User: An aspartate flanked by a leucine and an isoleucine marks this site on 2-amino-4-hydroxy-6-hydroxymethyldihydropteridine pyrophosphokinase, an enzyme of folate synthesis. The binder is a nanobody, numbered sequentially along its chain.

Target: MNNIAYIALGSNIGDRETYLRQAVALLHQHAAVTVTKVSSIYETDPVGYEDQAQFLNMAVEIKTSLNPFELLELTQQIENELGRTREVRWGPRTADLDILLFNRENIETEQLIVPHPRMYERLFVLAPLAEICQQVEKEATSAETDQEGVRVWKQKSGVDEFVHSES

Starting nanobody: QGQLVESGGGLVQPGGSLRLSCADAGSDYRYSPMAWYRQAPGKERELVARINSMGSTYMADFVKGRFTISRDNAKSTLYLQMNSLKPEDTAMYYCARTRKFLDEEEYYWGQGTRVTVSA

Here is the predicted structure of the unmutated complex.
């Protein structure tokens, strides 16, 4: 496995932490992917005037032999797996996975933009990412990041504990 | 950027059927989530159906059991099979390709195809 990538994970429906743990476990179980770092889980206040469901957000570092589009396809497979039982009251709920960085590559296609320039405007992305990726520490240490309604919900605990939490 | 070209609309009697197609000429279609929206005169554009890159679908309640969305990745084509058509289904139907990133979703729209259901 010769590629390093960073993936943002988010959930705002149902048992949000369980969705995140299941998504990380599905990444880690894939033969071409190893999760090497997990961030703390952050909770983000709703944007706008409505009381929308709050997001839980985290980031992971992976090693992979997949190219960026194969990794995109895997993220879509995981999202599909976790969302396909949404019609069942007790089934797993949705998780969103987004590729943040892939090596030091710049990818600009109709299907995939990595790094996406809008990620640098999002504290709920930068805060967890900065815990595990030095490339973005300066952006995450910008003043006023704590004041955007983003807070640690659960401190990071390492990859093995995270994926073996009996979820 | 790829073009989305809808076809298959027309005039049909209530209870009839139509099959809409949307050809995506410009991008690697297999990774793109796709959708059908419609807009009736004087109304806002509304979601009819979605299909993700893996083939999982969502159908709006007002069309469940009557419409089916599908995709053919080899032909880069999205379909909407419309059965048991009703006058309230009269609208412009738009194909969309989407690209999500985090809490954002960008839409790329076709020009639409008109469906008219009347006696």
């Amino acid at each position: 496995m010769n590629n390093i990538a960073y993936i943002a994970l988010g959930s705002n429906i149902g048992d949000r932490e369980t969705y995140l743990r299941q998504a990380v476990a599905l990444l880690h179980q894939h033969a071409a992917v190893t999760v090497t770092k997990v961030s703390s889980i952050y909770e983000t206040d709703p944007v706008g005037y409505e009381d929308q469901a709050q997001f839980l957000n985290m980031a992971v570092e992976i090693k992979t032999s997949l190219n960026p589009f194969e990794l995109l396809e895997l993220t879509q497979q995981i999202e599909n797996e976790l969302g396909r039982t949404r019609e069942v009251r007790w089934g797993p709920r949705t998780a969103d996975l987004d590729i943040l960085l892939f090596n030091r590559e710049n990818i600009e296609t109709e299907q995939l933009i990595v790094p996406h320039p809008r990620m640098y405007e999002r504290l709920f992305v930068l805060a967890p990412l900065a815990e595990i990726c030095q490339q973005v520490e300066k952006e995450a240490t910008s003043a006023e990041t704590d004041q955007e309604g983003v807070r640690v919900w659960k401190q990071k605990s390492g990859v093995d504990e995270f994926v073996h939490s009996e979820s | 950027q790829g073009q989305l070209v809808e076809s298959g609309g027309g005039l049909v009697q209530p209870g009839g059927s139509l099959r809409l197609s949307c050809a995506d000429a410009g991008s690697d279609y297999r990774y793109s989530p796709m959708a059908w929206y419609r807009q009736a005169p004087g109304k806002e554009r509304e979601l009819v159906a979605r299909i993700n890159s893996m083939g999982s679908t969502y159908m709006a309640d007002f069309v469940k059991g009557r419409f089916t969305i599908s995709r053919d990745n080899a032909k880069s084509t999205l379909y909407l099979q419309m059965n048991s058509l009703k006058p309230e289904d009269t609208a412009m139907y738009y194909c969309a390709r989407t690209r999500k990133f985090l809490d954002e979703e960008e839409y790329y729209w076709g020009q639409g195809t008109r469906v008219t259901v009347s006696a």

How are its variants compared?

Advisor: Each trial mutates the incumbent, the best design so far, and is judged against it. Every structure and binding outcome here is a computational prediction rather than a measurement.

User: In CDR3, Phe101 rests against the target's Asp98, Leu100, His116 and Met119, while the binder's Glu104 pairs with target Arg118 and Arg122. How would F101V+E104A change the interaction?

Advisor: It is predicted to weaken it greatly. No reliable binding arrangement emerges. Losing either the ring's packing or the salt bridges could be responsible.

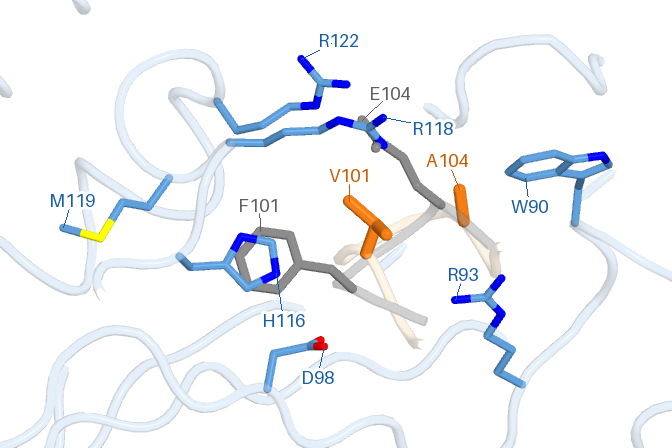
F101V+E104A, with old side chains gray, new ones orange, and target residues including His116, Arg118 and Met119 blue. Only one of the repeated predictions is pictured each time, with dashes for its possible hydrogen bonds; some don't hold up in repeat predictions, and the text doesn't count them.

User: Also in CDR3, Arg99 hydrogen-bonds to the backbone of target Thr109 and Glu110, and Asp103 forms a salt bridge with target Arg122. Does R99G+D103E bind more tightly than the incumbent?

Advisor: No, it is expected to bind far less tightly, and its placement is uncertain. Glycine removes the arginine's contacts and may loosen the loop, though the longer acid could contribute.

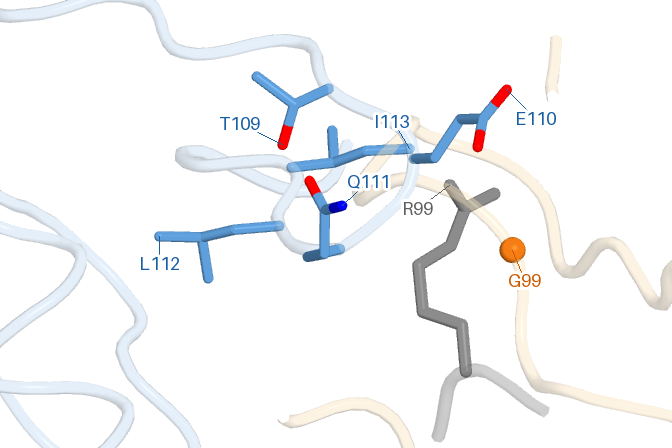
R99G beside target residues Thr109 through Ile113.

User: Would D103A alone, removing that partner of target Arg122, keep, gain or lose binding?

Advisor: It is predicted to keep about the same binding. Ala103 touches the target's Phe55 instead, so the salt bridge seems either dispensable or offset by this packing. The starting design remains the incumbent.

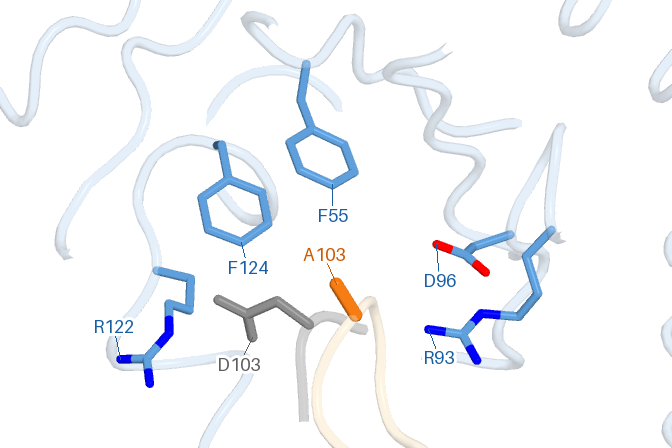
D103A with target Phe55 and Arg122.

User: The backbone of Asp28 in CDR1 hydrogen-bonds to target Gln111, and Arg97 in CDR3 pairs with target Glu110. What would D28N+R97Y do to the interaction?

Advisor: It would weaken it sharply in the predictions, which give no dependable complex. Tyrosine cannot replace the arginine's charge, a plausible cause, but neither mutation is tested alone.

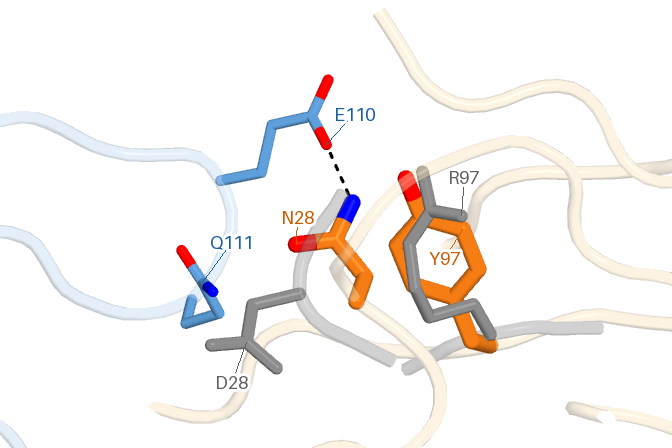
D28N+R97Y with target Glu110 and Gln111.

User: Tyr31 in CDR1 lies against the target's Phe69, Leu72, Glu73 and Gln111, and Ser53 in CDR2 hydrogen-bonds to target Gln76. Is Y31W+S53T a tighter binder?

Advisor: No, its predicted binding is weaker. Trp31 loses target Leu72, while Thr53 keeps the hydrogen bond and adds packing. The binder's Glu106 also gains a salt bridge to target Arg118. The larger ring may fit this helical surface less well, although the threonine could share the blame.

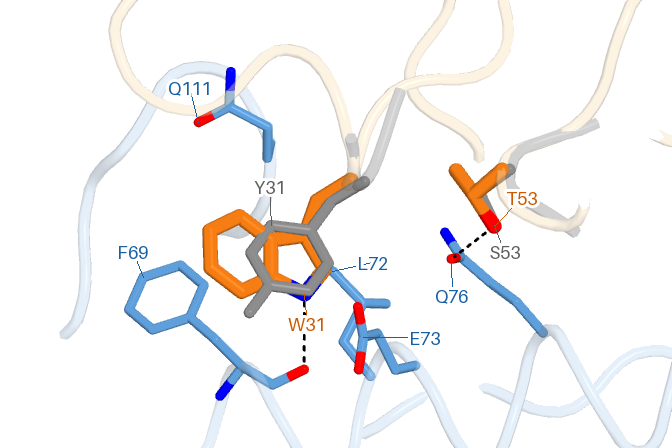
Y31W+S53T with target Phe69, Leu72, Glu73 and Gln76.

User: Asn52 in CDR2 hydrogen-bonds to target Asn80, and the binder's Glu104 engages two target arginines. Is N52Q+E104R expected to keep, gain or lose binding?

Advisor: It is expected to lose a great deal, with no convincing docked arrangement. Arg104 would probably repel target Arg118 and Arg122, and glutamine may be too long to preserve the hydrogen bond.

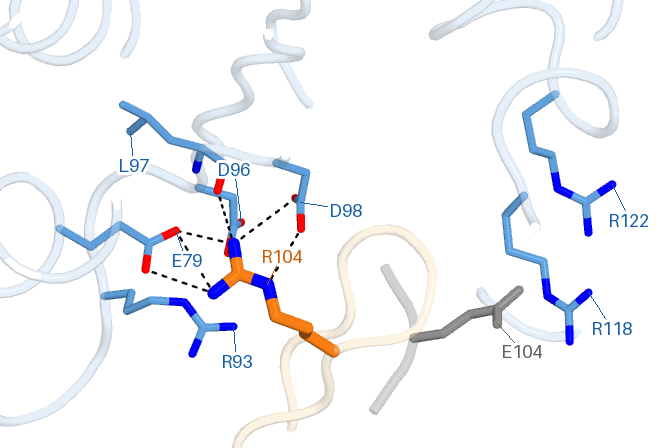
E104R with target residues including Arg93, Arg118 and Arg122.

User: Thr98 in CDR3 makes no lasting contact with the target. How would T98I affect the interaction?

Advisor: It is predicted to strengthen it, and this variant becomes the incumbent. Ile98 has no consistent contact either, though the binder's Lys100 now touches target Asp96. The contacts do not readily explain the gain; isoleucine may help shape the loop.

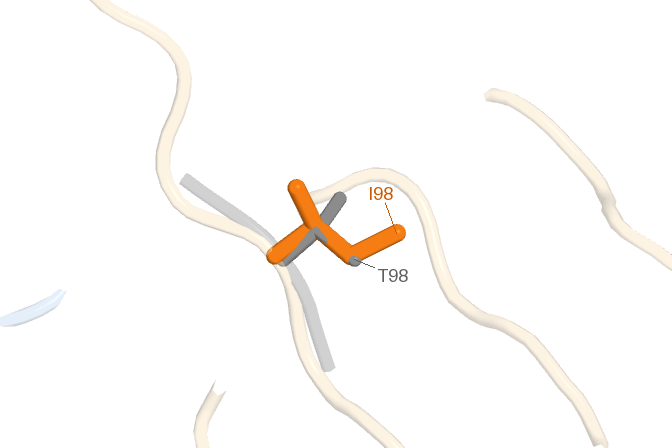
T98I, with no target residue near enough to be drawn.

User: Tyr29 in CDR1 only grazes target Gln111, and Tyr58 in CDR2 has no regular partner. Does Y29F+Y58D bind more tightly than the new incumbent?

Advisor: Yes, more tightly by prediction, so both mutations carry forward. Asp58 forms a salt bridge with target Arg86 and meets target Trp90, while Phe29 makes no stable contact. The binder's Asp28 gains packing against target Gln111, but its Ser27 and Arg99 lose hydrogen bonds to target Glu110 and Thr109, respectively. An acid plausibly suits the target's arginine-rich loop, though Y29F may also help.

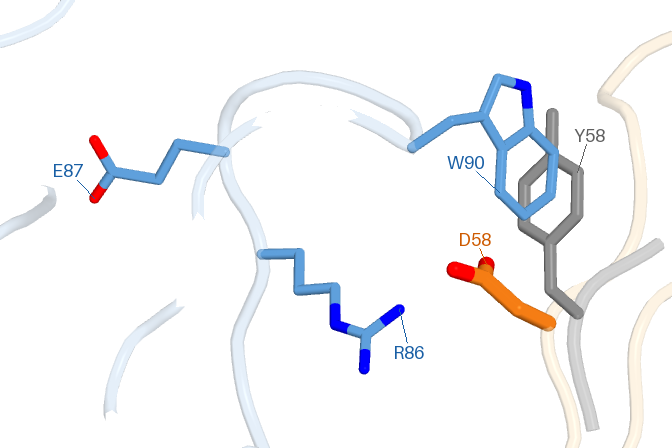
Y58D with target Arg86, Glu87 and Trp90.

User: The binder's Ser53 still hydrogen-bonds to target Gln76. Should S53H keep, gain or lose binding?

Advisor: The predicted loss is large, and the nanobody has no well-defined position. A histidine ring is probably too bulky this close to the target's helix, where serine and threonine can both make the bond.

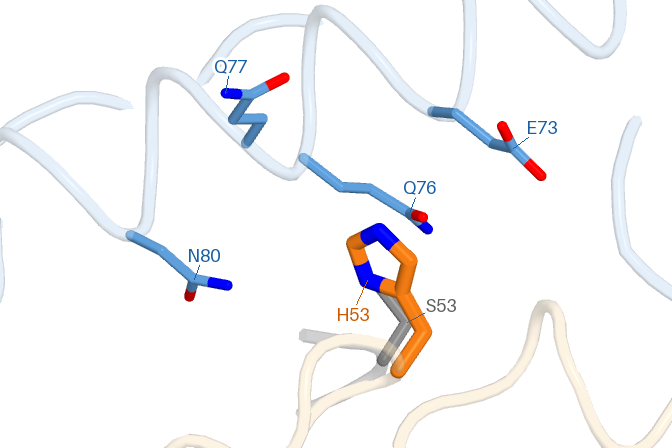
S53H with target Glu73, Gln76, Gln77 and Asn80.

User: In CDR3, Lys100 pairs with the target's Glu79 and Asp98 and bonds to its Leu97 backbone. The binder's Leu102 sits against target Asp98, Phe124 and Val125. How would K100Q+L102N change things?

Advisor: It would severely weaken the modelled interaction, leaving no trustworthy complex. The neutral amides likely sacrifice both charge pairing and nonpolar packing, in unknown proportions.

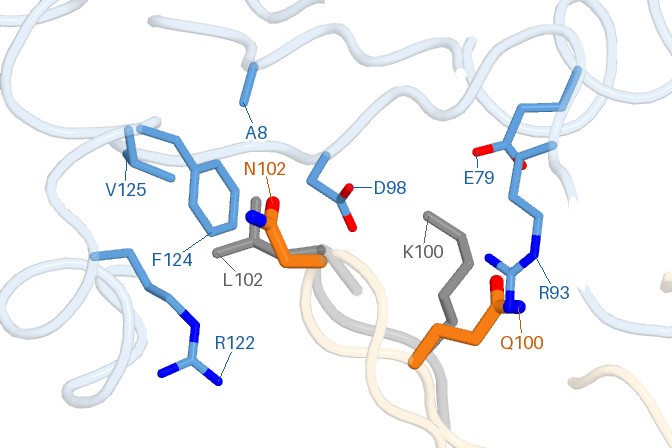
K100Q+L102N with target Glu79, Asp98, Phe124 and Val125.

User: The binder's Arg99 now bonds to the target's Glu110 backbone and lies along its Gln111 and Ile113. Does R99E bind more tightly?

Advisor: No, far less tightly, according to the predictions. Glu99 merely brushes target Glu110, and the binder's Leu102 loses contact with target Phe124. This position seems to need arginine's reach and hydrogen-bond donors, and an acid may also be repelled by target Glu110.

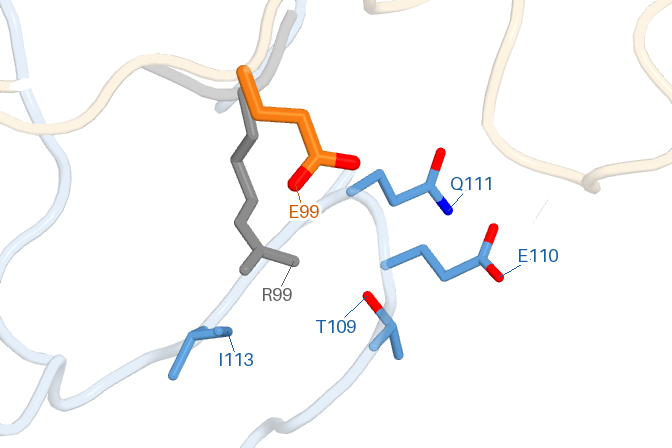
R99E with target Thr109, Glu110, Gln111 and Ile113.

User: In the incumbent's CDR3, Leu102 touches target Asp98, Phe124 and Val125, and Glu106 pairs with target Arg118. Does L102Q+E106W keep, gain or lose binding?

Advisor: It is expected to lose heavily, and no clear binding mode appears. Glutamine may suit the nonpolar patch poorly, while tryptophan gives up a salt bridge and adds bulk. Either could account for it.

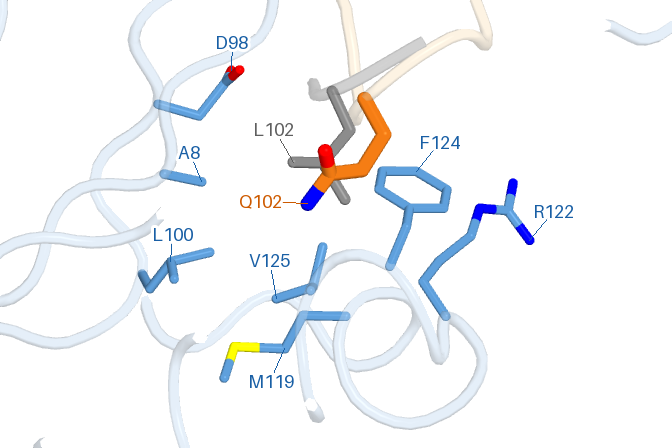
L102Q with target Asp98, Phe124 and Val125.

User: What would R99V+K100L do, given that the binder's Arg99 holds the target's Glu110 backbone and its Lys100 pairs with target Glu79 and Asp98?

Advisor: It would greatly weaken predicted binding, with no credible placement on the target. Neither new side chain can donate a hydrogen bond or pair with an acid, so hydrophobic bulk appears a poor substitute for this pair.

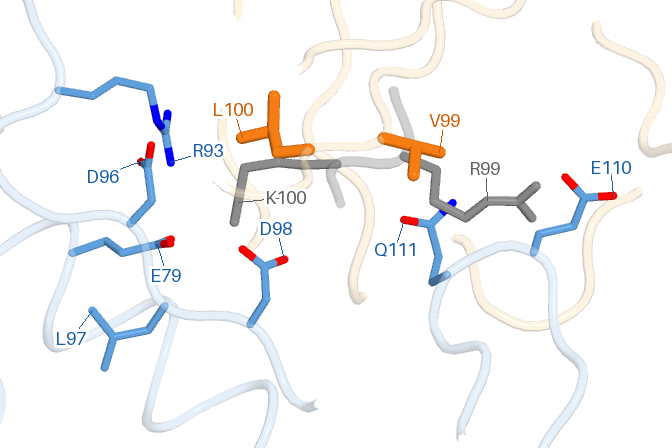
R99V+K100L with target Glu79, Asp98, Glu110 and Gln111.

User: The binder's Asp28 now leans on target Gln111, and its Leu102 on target Asp98, Phe124 and Val125. Does D28E+L102K bind more tightly than the incumbent?

Advisor: Yes, it is predicted to bind more tightly, and it becomes the incumbent. Lys102 keeps leucine's contacts and adds salt bridges to target Asp96 and Asp98. Its hydrocarbon stem probably stands in for leucine while its tip reaches the acids, a combination that asparagine and glutamine lack. Glu28 reaches target Phe69 and hydrogen-bonds to the target's Thr109 and the backbone of Glu110 and Gln111, despite Glu110's like charge. Both mutations may contribute.

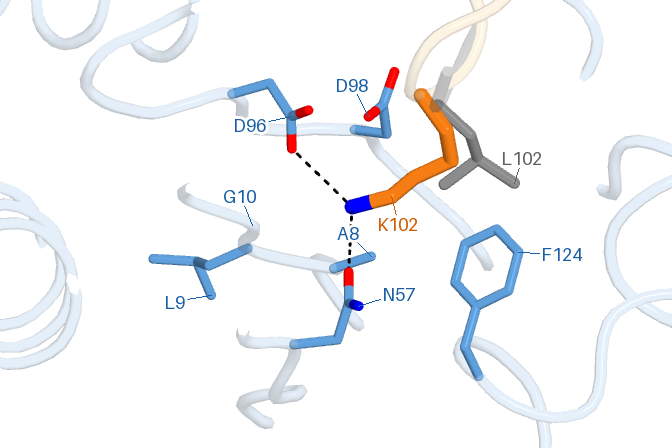
L102K with target Asp96, Asp98 and Phe124.

User: The binder's Asp58 now rests against target Arg89 and Trp90, and Glu105 in CDR3 pairs with target Arg93. Is D58E+E105R likely to keep, gain or lose binding?

Advisor: A large loss is predicted. The nanobody docks differently, with Glu58 lacking a stable partner and Arg105 just skimming target Gln29 and Ala31. Reversing the charge beside target Arg93 may drive the shift, though lengthening the acid could matter too.

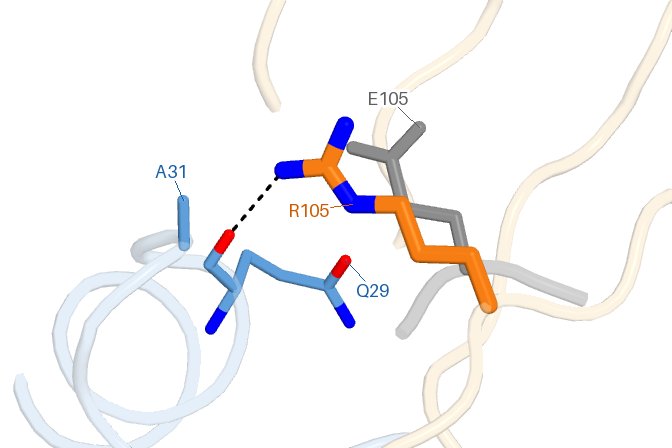
E105R with target Gln29 and Ala31.

User: Met54 in CDR2 lies over target Gln76, Gln77 and Asn80, and the binder's Lys102 bridges target Asp96 and Asp98. How would M54F+K102L change the interaction?

Advisor: It is predicted to weaken it greatly. Phe54 adds contact with target Glu73, but Leu102 retains its packing without the salt bridges, and the binder's Glu28 trades its contacts with target Glu110 for packing on Gln111. This supports a role for the lysine's charge, although phenylalanine may carry its own cost.

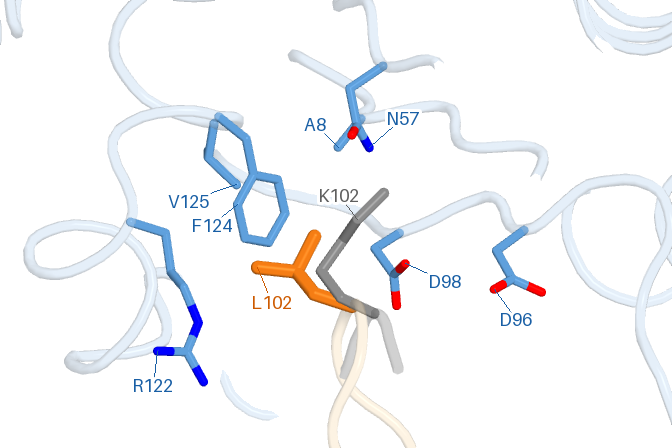
K102L with target Asp96, Asp98, Phe124 and Val125.

User: Which design is best overall?

Advisor: The incumbent carrying D28E+Y29F+Y58D+T98I+L102K ranks far above the start, and its interface is predicted with confidence.

Final nanobody: QGQLVESGGGLVQPGGSLRLSCADAGSEFRYSPMAWYRQAPGKERELVARINSMGSTDMADFVKGRFTISRDNAKSTLYLQMNSLKPEDTAMYYCARIRKFKDEEEYYWGQGTRVTVSA

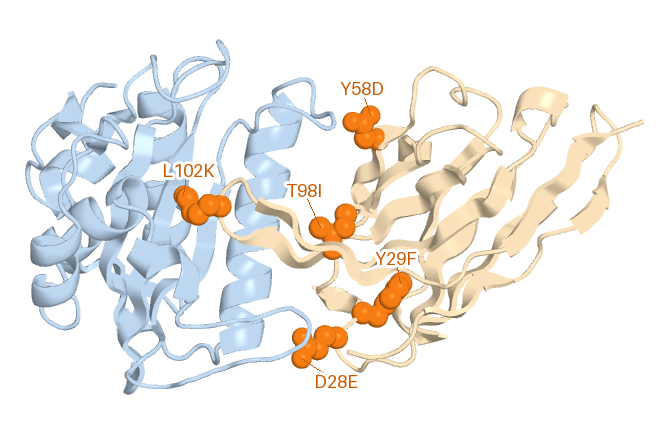
The whole final complex, with the target pale blue, the binder pale orange, and side chains that differ from the start as orange spheres.

User: What does this target want from a binder?

Advisor: The predictions favor a CDR3 that matches the site's charges. Arg99 holds the target's loop around Thr109, while Lys100 and Lys102 meet the acidic cluster of target Glu79, Asp96 and Asp98. Between the lysines, Phe101 supplies a ring for target Leu100, His116 and Met119. The binder's Glu104, Glu105 and Glu106 then pair with the target's Arg93, Arg118 and Arg122, whereas binder position 103 tolerates alanine.

Around that core, they favor the binder's Ile98, Glu28 and Tyr31, a small hydrogen-bonding residue at 53, and a short acid at 58 beside target Trp90. The clearest things to avoid are an acid at binder position 99 and a bulky ring at 53. Paired mutations also argue, less decisively, against removing either lysine's charge, shrinking Phe101, or placing arginine at 104 or 105, opposite the target's own arginines.